User: The target is a cyclic nucleotide-binding domain-containing protein from Flavobacterium.

Target sequence: MNIIKKVLTSGSFFANKDLPLLEQLANFLFVKKIKKKDILLKEGQINSKIYYVQKGLLRVYRIHEGKEINTWFVKEGEFITSVPSFYYETPSSEYIEAIEECEVLEIKKTTYNMMLKNNLKLALFVIDQLYVNLCEYHDQCQSLRFLTAEKKYEFLKTKKP

Starting minibinder: HHEPASVETLTKILRRIVETRRLSPVIREMSEEVLAMPDDDPDPEDRRRKQIQAATLIILAAF

Here is the predicted structure of the unmutated complex.
Amino acid sequence: MNIIKKVLTSGSFFANKDLPLLEQLANFLFVKKIKKKDILLKEGQINSKIYYVQKGLLRVYRIHEGKEINTWFVKEGEFITSVPSFYYETPSSEYIEAIEECEVLEIKKTTYNMMLKNNLKLALFVIDQLYVNLCEYHDQCQSLRFLTAEKKYEFLKTKKP
Amino acid sequence: HHEPASVETLTKILRRIVETRRLSPVIREMSEEVLAMPDDDPDPEDRRRKQIQAATLIILAAF
Repeated sequence: MNIIKKVLTSGSFFANKDLPLLEQLANFLFVKKIKKKDILLKEGQINSKIYYVQKGLLRVYRIHEGKEINTWFVKEGEFITSVPSFYYETPSSEYIEAIEECEVLEIKKTTYNMMLKNNLKLALFVIDQLYVNLCEYHDQCQSLRFLTAEKKYEFLKTKKP
Repeated sequence: HHEPASVETLTKILRRIVETRRLSPVIREMSEEVLAMPDDDPDPEDRRRKQIQAATLIILAAF
């Protein structure tokens, strides 16, 4: 942990030698306009993109027994992707659909691959951010498990012999 | 035919990320430095550098 932070703070983040790679990354970053009801990811497709929602609202849903079941809603300021499909490169089990007109920033997996393959310092920044996100999920999971345990305890107290 | 996101668009996005998302301290500090640069700098090279820096930080924050 501390070793990653020490490496990241030991030099300039945006040295002139890095600019050609960074410019290439920036050139692949586009805002995409999405119409209401457009599908950004379909069941069976391999997800190769992360979206940032600049404007609009999207839903994630699955089809179960012929019915659409909404599992998540994503609003302005949030990132959306199908993480298992993105990481494992497996067919998605979910749809991502614009519920209204949207503007999204599209980040391709090929951009990440280019960054990770060609610049160790950039890869260490990604690892550092991933640890922050992991800690946040860990805290969320602990909070949910604590609340669930408290609810179970309250329930058991009302079921007296 | 698509053009890359403008410095104005990327700056707006990065500012919202800094305001709403948990970032590593190093990424947060660098993002704040980029956001402190003037948006209306008349020098095209400085505007392009800000664009590149903002794009990079957004990509890093996407995970």

Model: All structures and binding effects discussed here are computed rather than measured.

User: Binder R21 rests on target F79, while binder R48 forms a salt bridge with target E23 and a hydrogen bond with N27. Does R21L+R48K raise predicted binding?

Model: It doesn't; predicted binding is flat, so the starting design remains the baseline. L21 still meets target F79, and K48 keeps the salt bridge without the hydrogen bond. Preserving the packing and the charge seems sufficient.

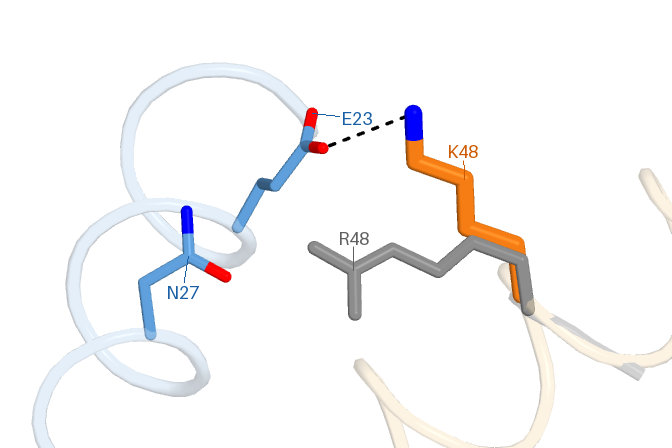
R48K beside target E23 and N27, with the old side chain gray, the new one orange and target residues blue. These views use one predicted model apiece and draw its polar contacts as dashes; the text counts only contacts that most of the models share.

User: R48E+A62L reverses that charge and enlarges a helix 3 alanine lying against target F79. How should it rank?

Model: Below the baseline in predicted binding. E48 puts a negative charge beside target E23, a likely repulsion. L62 reaches target I50 and I107 as well as F79, but those contacts either fail to compensate or add crowding.

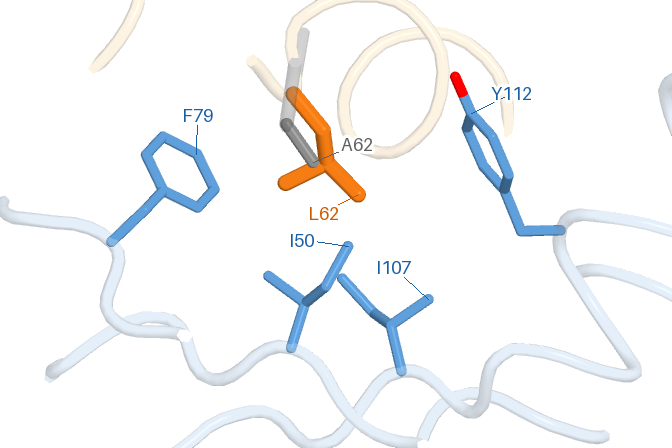
A62L with target I50, F79, I107 and Y112.

User: Binder M30 in helix 2 contacts target F13 and F125, and binder I52 in helix 3 contacts target L22 and E23. Is M30K+I52A predicted to be a gain-of-binding mutant?

Model: Yes, it gains predicted binding and becomes the baseline. K30 retains only target F13, A52 keeps both neighbors, and binder T56 picks up target L122. A smaller residue 52 may let the helix seat better, though neither mutation is tested alone.

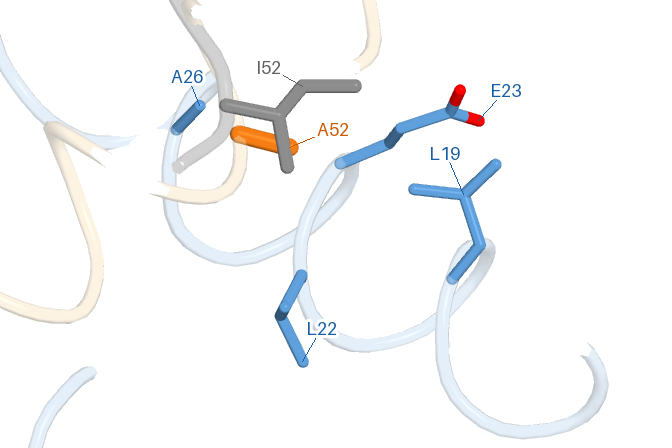
I52A with target L19, L22, E23 and A26.

User: Binder loop residue S24 hydrogen-bonds to target D128 and Q129, K30 touches target F13, and L60 lies against target F13, M115 and F125. Is S24E+K30L+L60A modelled as a poorer binder?

Model: Yes, it is predicted to be poorer. E24 loses both hydrogen bonds and lies on target F125, L30 keeps F13, and A60 reaches only F125. Placing an acid near target D128 and shrinking a hydrophobic anchor could both cost binding.

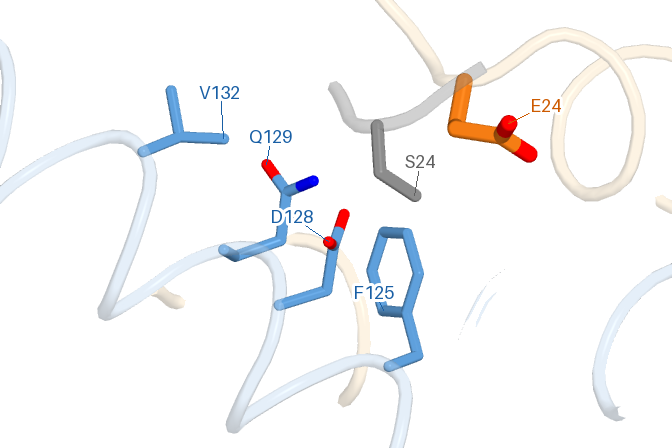
S24E with target F125, D128, Q129 and V132.

User: Binder T9 grazes target V31 and Q54, I27 contacts target F125 and Q129, and Q53 meets target F14. Would one expect T9V+I27L+Q53S to bind less well?

Model: No, better binding is expected, and this becomes the baseline. V9 remains peripheral, L27 keeps target Q129 and S53 keeps F14. Binder R49 gains a hydrogen bond to the target F14 backbone, while binder T56 and I59 add target L25 and Y112. The benefit may come from helix 3 settling in.

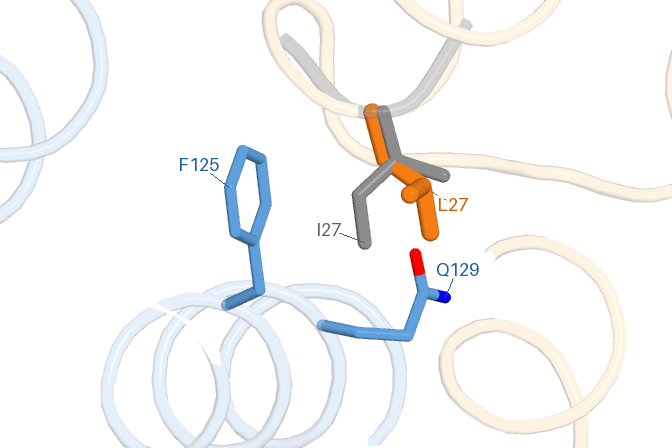
I27L with target F125 and Q129.

User: Binder I17 contacts target Y52 and F79, I59 sits among target L29, I107, Y112 and M115, and F63 among target I50, F86, Y112 and L130. Does I17M+I59M+F63N improve computed binding?

Model: It doesn't; predicted binding drops sharply, and no reliable bound arrangement emerges. Asparagine probably suits the hydrophobic pocket around residue 63 poorly, although the flexible methionines may also fit less well than the isoleucines.

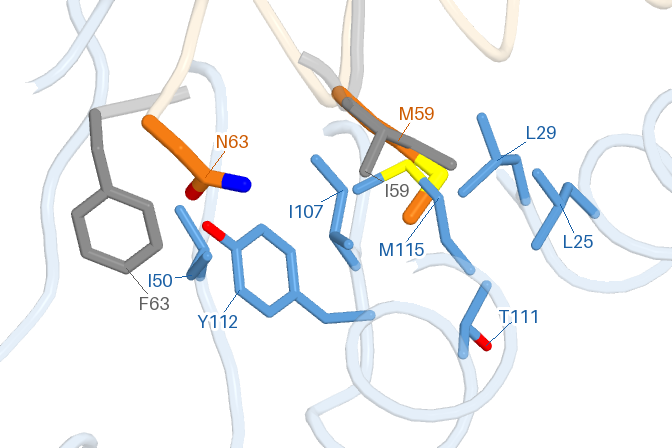
F63N and I59M overlaid on the baseline pose, with target L25, L29, I50, I107, Y112 and M115.

User: T20W+F63L changes that same phenylalanine and a helix 1 threonine that just brushes target G77. Where does it rank?

Model: Level with the baseline in the predictions, so it isn't kept. W20 finds no lasting target contact. L63 retains target I50, F86 and Y112 and the backbone hydrogen bond to N133, suggesting that this pocket accepts a hydrophobic side chain without a ring.

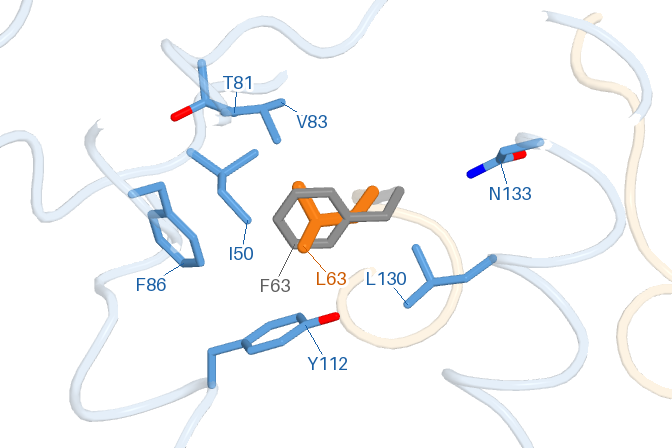
F63L with target I50, F86, Y112, L130 and N133.

User: Binder V9 is at the edge, I13 rests on target Y52 and L105, and loop residue R22 contacts target Q129 and V132 and pairs with E136. Does V9S+I13Y+R22W gain modelled binding?

Model: No, it loses heavily in the predictions, leaving its placement uncertain. Tryptophan cannot form the salt bridge, and tyrosine may be too bulky at position 13, but the causes can't be separated.

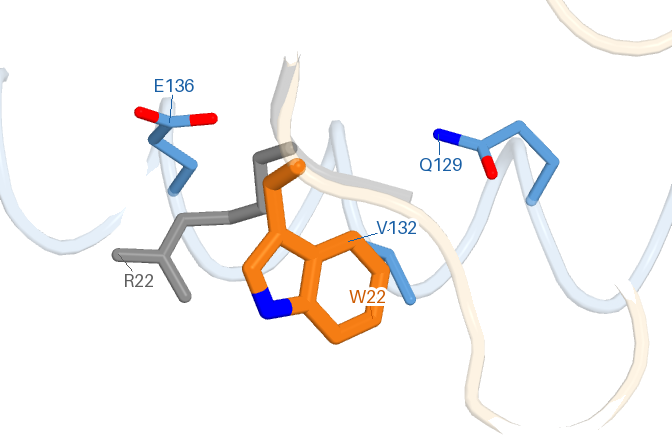
R22W overlaid on the baseline pose, with target Q129, V132 and E136.

User: Binder R16 in helix 1 lies against target G77, and S53 against target F14. Is R16Q+S53Q expected to be a poorer binder?

Model: Yes, far poorer by prediction. Q16 hydrogen-bonds to target Y52 and Q54, Q53 moves to target L22, and the binder shifts, losing the contact between its L10 and target L105. Since earlier baselines carried Q53, losing the arginine is the likelier cause.

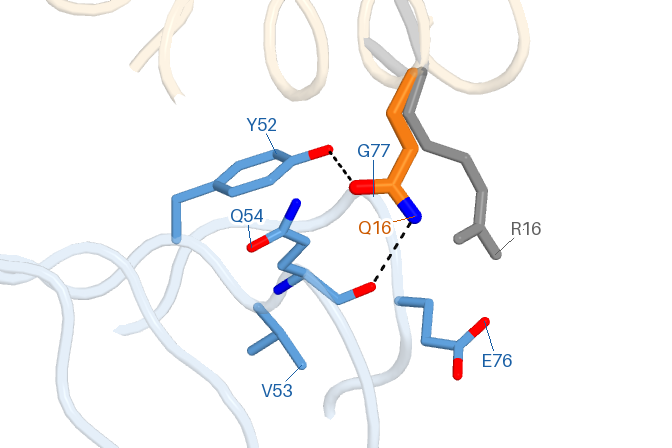
R16Q with target Y52, Q54, E76 and G77.

User: Binder V26 in helix 2 touches target L8, T9 and F125, while R49 in helix 3 hydrogen-bonds to target N16 and the F14 backbone. Is V26A+R49Y predicted to bind less well than the baseline?

Model: Yes, weaker binding is predicted. A26 keeps only target L8, and Y49 trades both hydrogen bonds for packing on target F14. Either loss could matter, and this pair alone cannot say which.

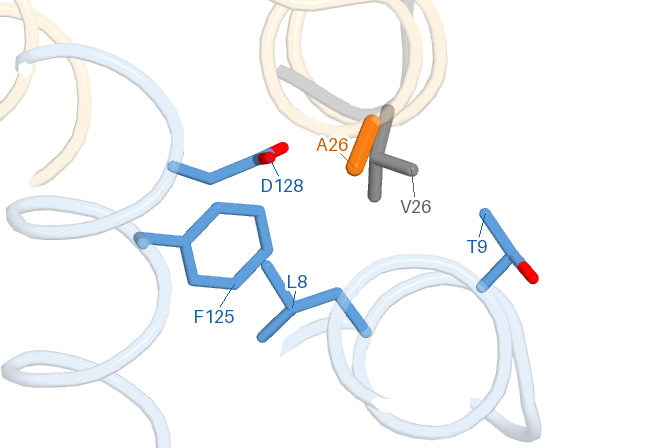
V26A with target L8, T9, F125 and D128.

User: Binder E33 skims target F14, A52 faces target L22 and E23, and L60 nestles against target M115, L122 and F125. Does E33D+A52R+L60R raise computed binding?

Model: It doesn't; predicted binding falls steeply, with no dependable model of the complex. R60 would push a charge into a hydrophobic patch, and R52 may crowd the helix against the target.

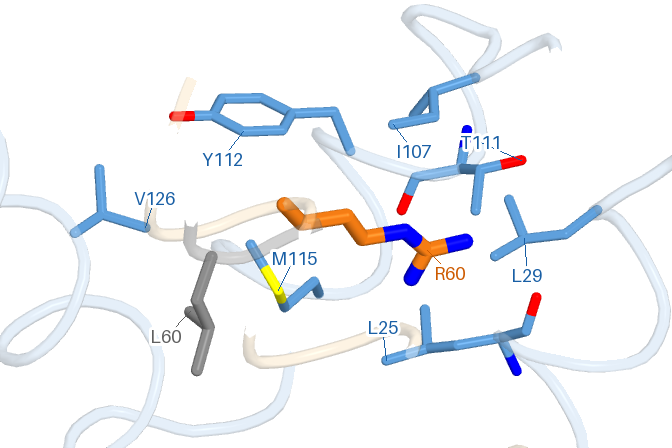
L60R overlaid on the baseline pose, with target L29, I107, Y112, M115 and V126.

User: Binder L23 lightly touches target Q129 and V132, R49 bonds to target F14 and N16, and A62 contacts target I50 and F79. How does L23K+R49Q+A62L rank?

Model: Far below the baseline in predicted binding, and its position on the target is unresolved. Both mutants carrying A62L lose ground, hinting at limited room there, though each includes other mutations.

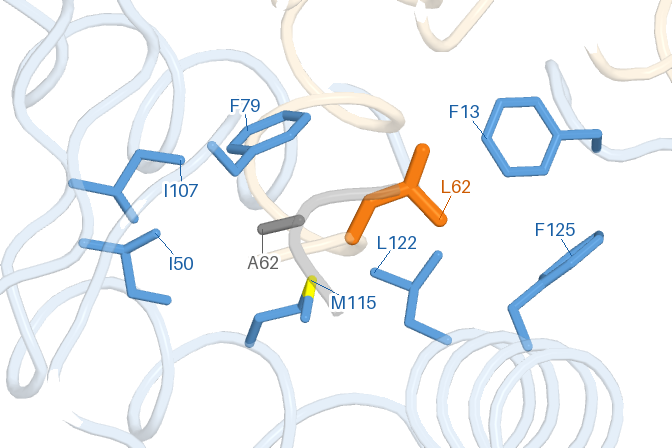
A62L overlaid on the baseline pose, with target I50, F79 and I107.

User: V9Y+L23M+T56W changes two peripheral binder residues and the helix 3 threonine lying against target L22, L25 and L122. Is it modelled as a gain-of-binding mutant?

Model: No, the predicted loss is large. Y9 hydrogen-bonds to target E103, M23 stays marginal, and W56 contacts target L22, A26, L29 and M115. The binder shifts and its R22 loses the salt bridge to target E136, so the big rings may be displacing it.

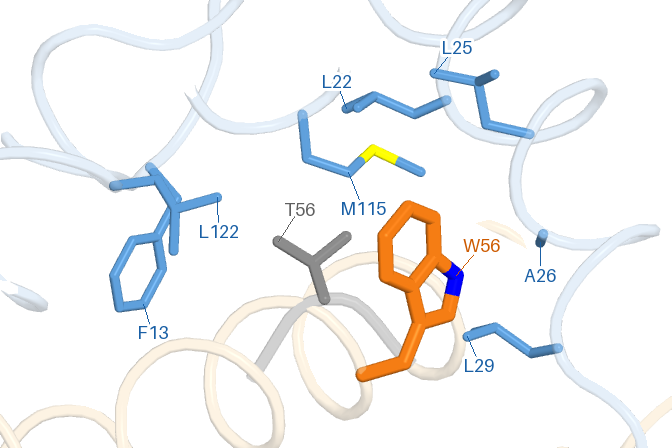
T56W with target L22, L25, A26, L29, M115 and L122.

User: Binder R21 contacts target F79, V26 contacts target L8, T9 and F125, and S53 contacts target F14. Is R21K+V26A+S53V expected to be a poorer binder?

Model: No, it is predicted to be better and becomes the baseline. K21 only brushes target F79, A26 keeps L8 and F125, and V53 spans both F13 and F14. Valine on this aromatic pair is a plausible source of the gain. V26A is tolerated here, which casts suspicion on R49Y in the earlier pairing.

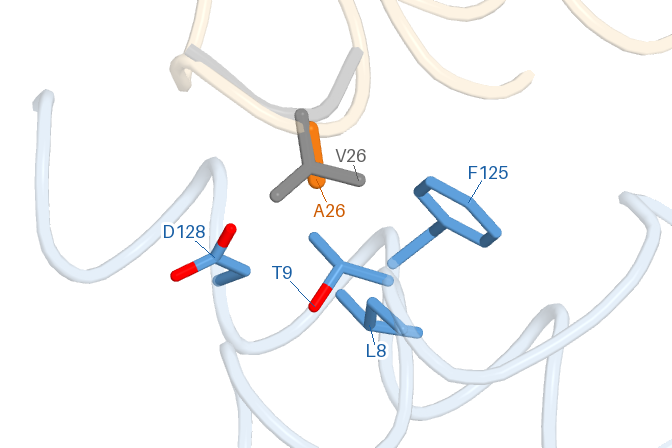
V26A with target L8, T9, F125 and D128.

User: Binder I13 rests on target Y52 and L105, R16 now forms a salt bridge and hydrogen bond with target E76, and R48 leans on target E23. Would one expect I13F+R16N+R48S to bind less well?

Model: Yes, much weaker binding is predicted. F13 on the binder adds target V31 and Q54, but N16 abandons target E76 for Q54, and S48 scarcely reaches E23. Removing positive charges beside two target glutamates is a likely cost, and the ring may also fit poorly.

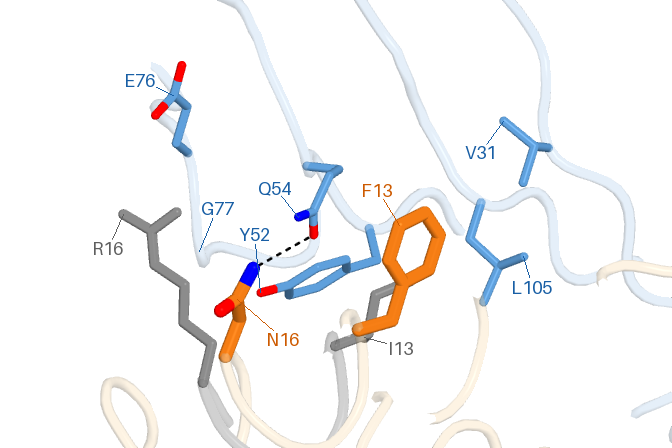
I13F and R16N with target V31, Y52, Q54, E76, G77 and L105.

User: Binder P4, in the N-terminal loop, sits on target N27 and F30, and V9 grazes target V31 and Q54. Does P4E+V9S strengthen modelled binding?

Model: It doesn't; predicted binding is far lower. E4 makes no stable contact and S9 stays peripheral. Binder A5 loses its backbone hydrogen bond to target L29, and binder L10 leaves target L105. Proline may hold this segment in place, although V9S could contribute.

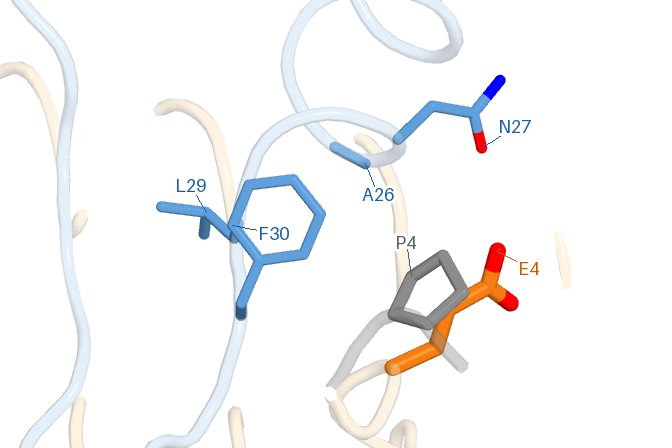
P4E with target A26, N27, L29 and F30.

User: Binder L27 contacts target F125, I58 contacts target F79, and F63 fills the pocket of target I50, T81, V83, F86 and Y112. Where does L27Y+I58Q+F63R rank?

Model: Far below the baseline in the predictions, with no trustworthy binding mode. Three hydrophobic contacts receive more polar side chains, and burying arginine at position 63 is probably especially costly.

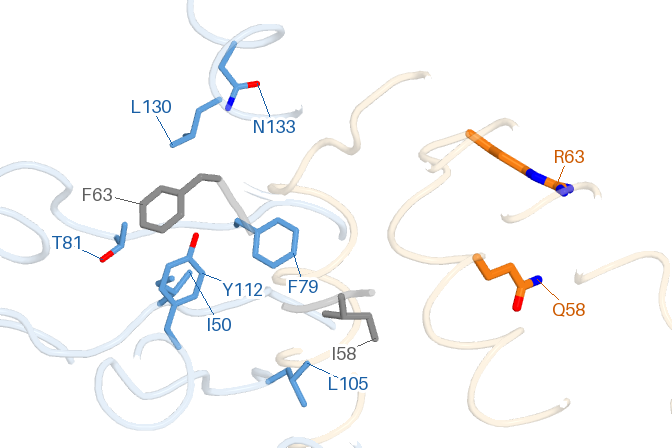
F63R and I58Q overlaid on the baseline pose, with target I50, F79, T81, Y112 and L130.

User: Binder L10 in helix 1 rests on target L105, L23 skims target Q129, and L27 meets target F125. Does L10M+L23Q+L27F gain computed binding?

Model: No, it suffers a large predicted loss. M10 moves to target L29, Q23 remains marginal, and F27 hardly reaches target F125. Binder P4 also loses target F30. The leucines may support the binder's own shape, but the contacts don't fully explain so large a drop.

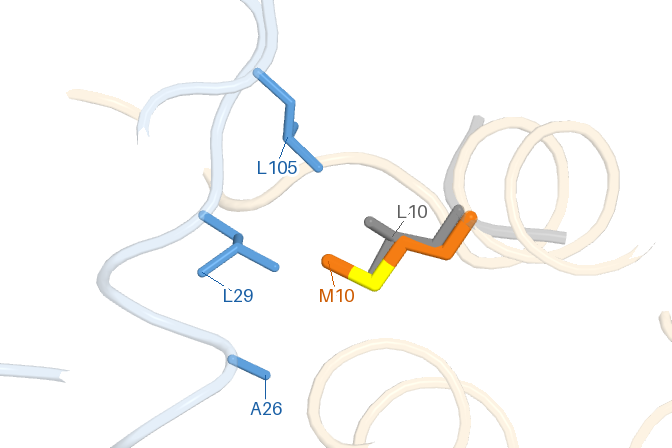
L10M with target A26, L29 and L105.

User: Binder E3 and E29 only graze target F30 and T9, respectively. Is E3Q+E29Q modelled as a poorer binder?

Model: No, it is predicted to be equivalent, and the baseline stands. Binder Q3 still brushes target F30, and binder Q29 has no persistent contact. These peripheral charges appear dispensable.

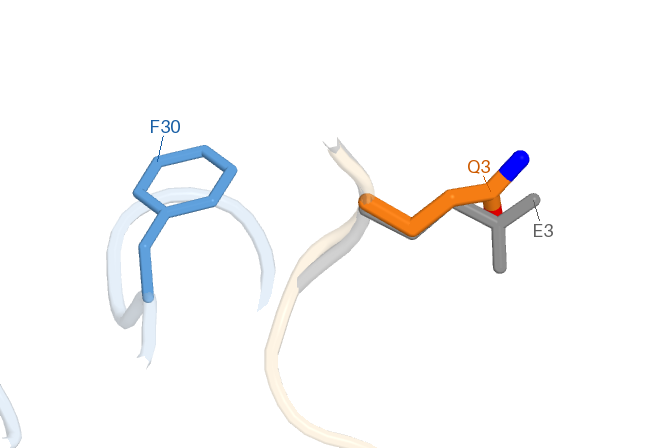
E3Q beside target F30.

User: Which design is best overall?

Model: The one carrying T9V+R21K+V26A+I27L+M30K+I52A+Q53V relative to the start. It has a confidently modelled interface and far better predicted binding.

Final sequence: HHEPASVEVLTKILRRIVETKRLSPALREKSEEVLAMPDDDPDPEDRRRKQAVAATLIILAAF

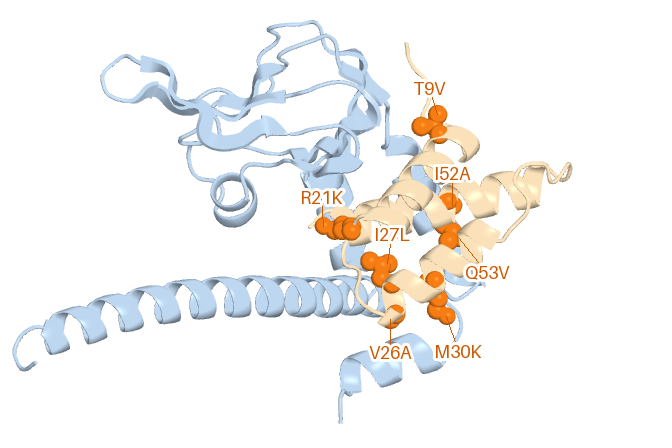
The final complex, with the target pale blue, the binder pale orange and side chains that differ from the start as orange spheres.

User: What does this target want from a binder?

Model: The predictions favor a closely fitting, largely hydrophobic helix 3. That means alanine at binder positions 52 and 62, valine at 53 against target F13 and F14, a compact T56, aliphatic I58, I59 and L60, and phenylalanine or leucine at 63 in the pocket by target F86 and Y112.

Around that core, they favor binder P4 on target F30, and binder L10, I13 and I17 on the strands bearing target Y52, F79 and L105. Binder R16, R22 and a positive residue 48 complement target E76, E136 and E23, while binder S24 bonds to target D128 and binder L27 covers target F125.

They disfavor polar or charged residues in the hydrophobic core, acids beside target acids, and large rings at binder positions 13, 27 and 56, even where a ring adds contacts. Since every mutant combines mutations, these single-position preferences remain inferences.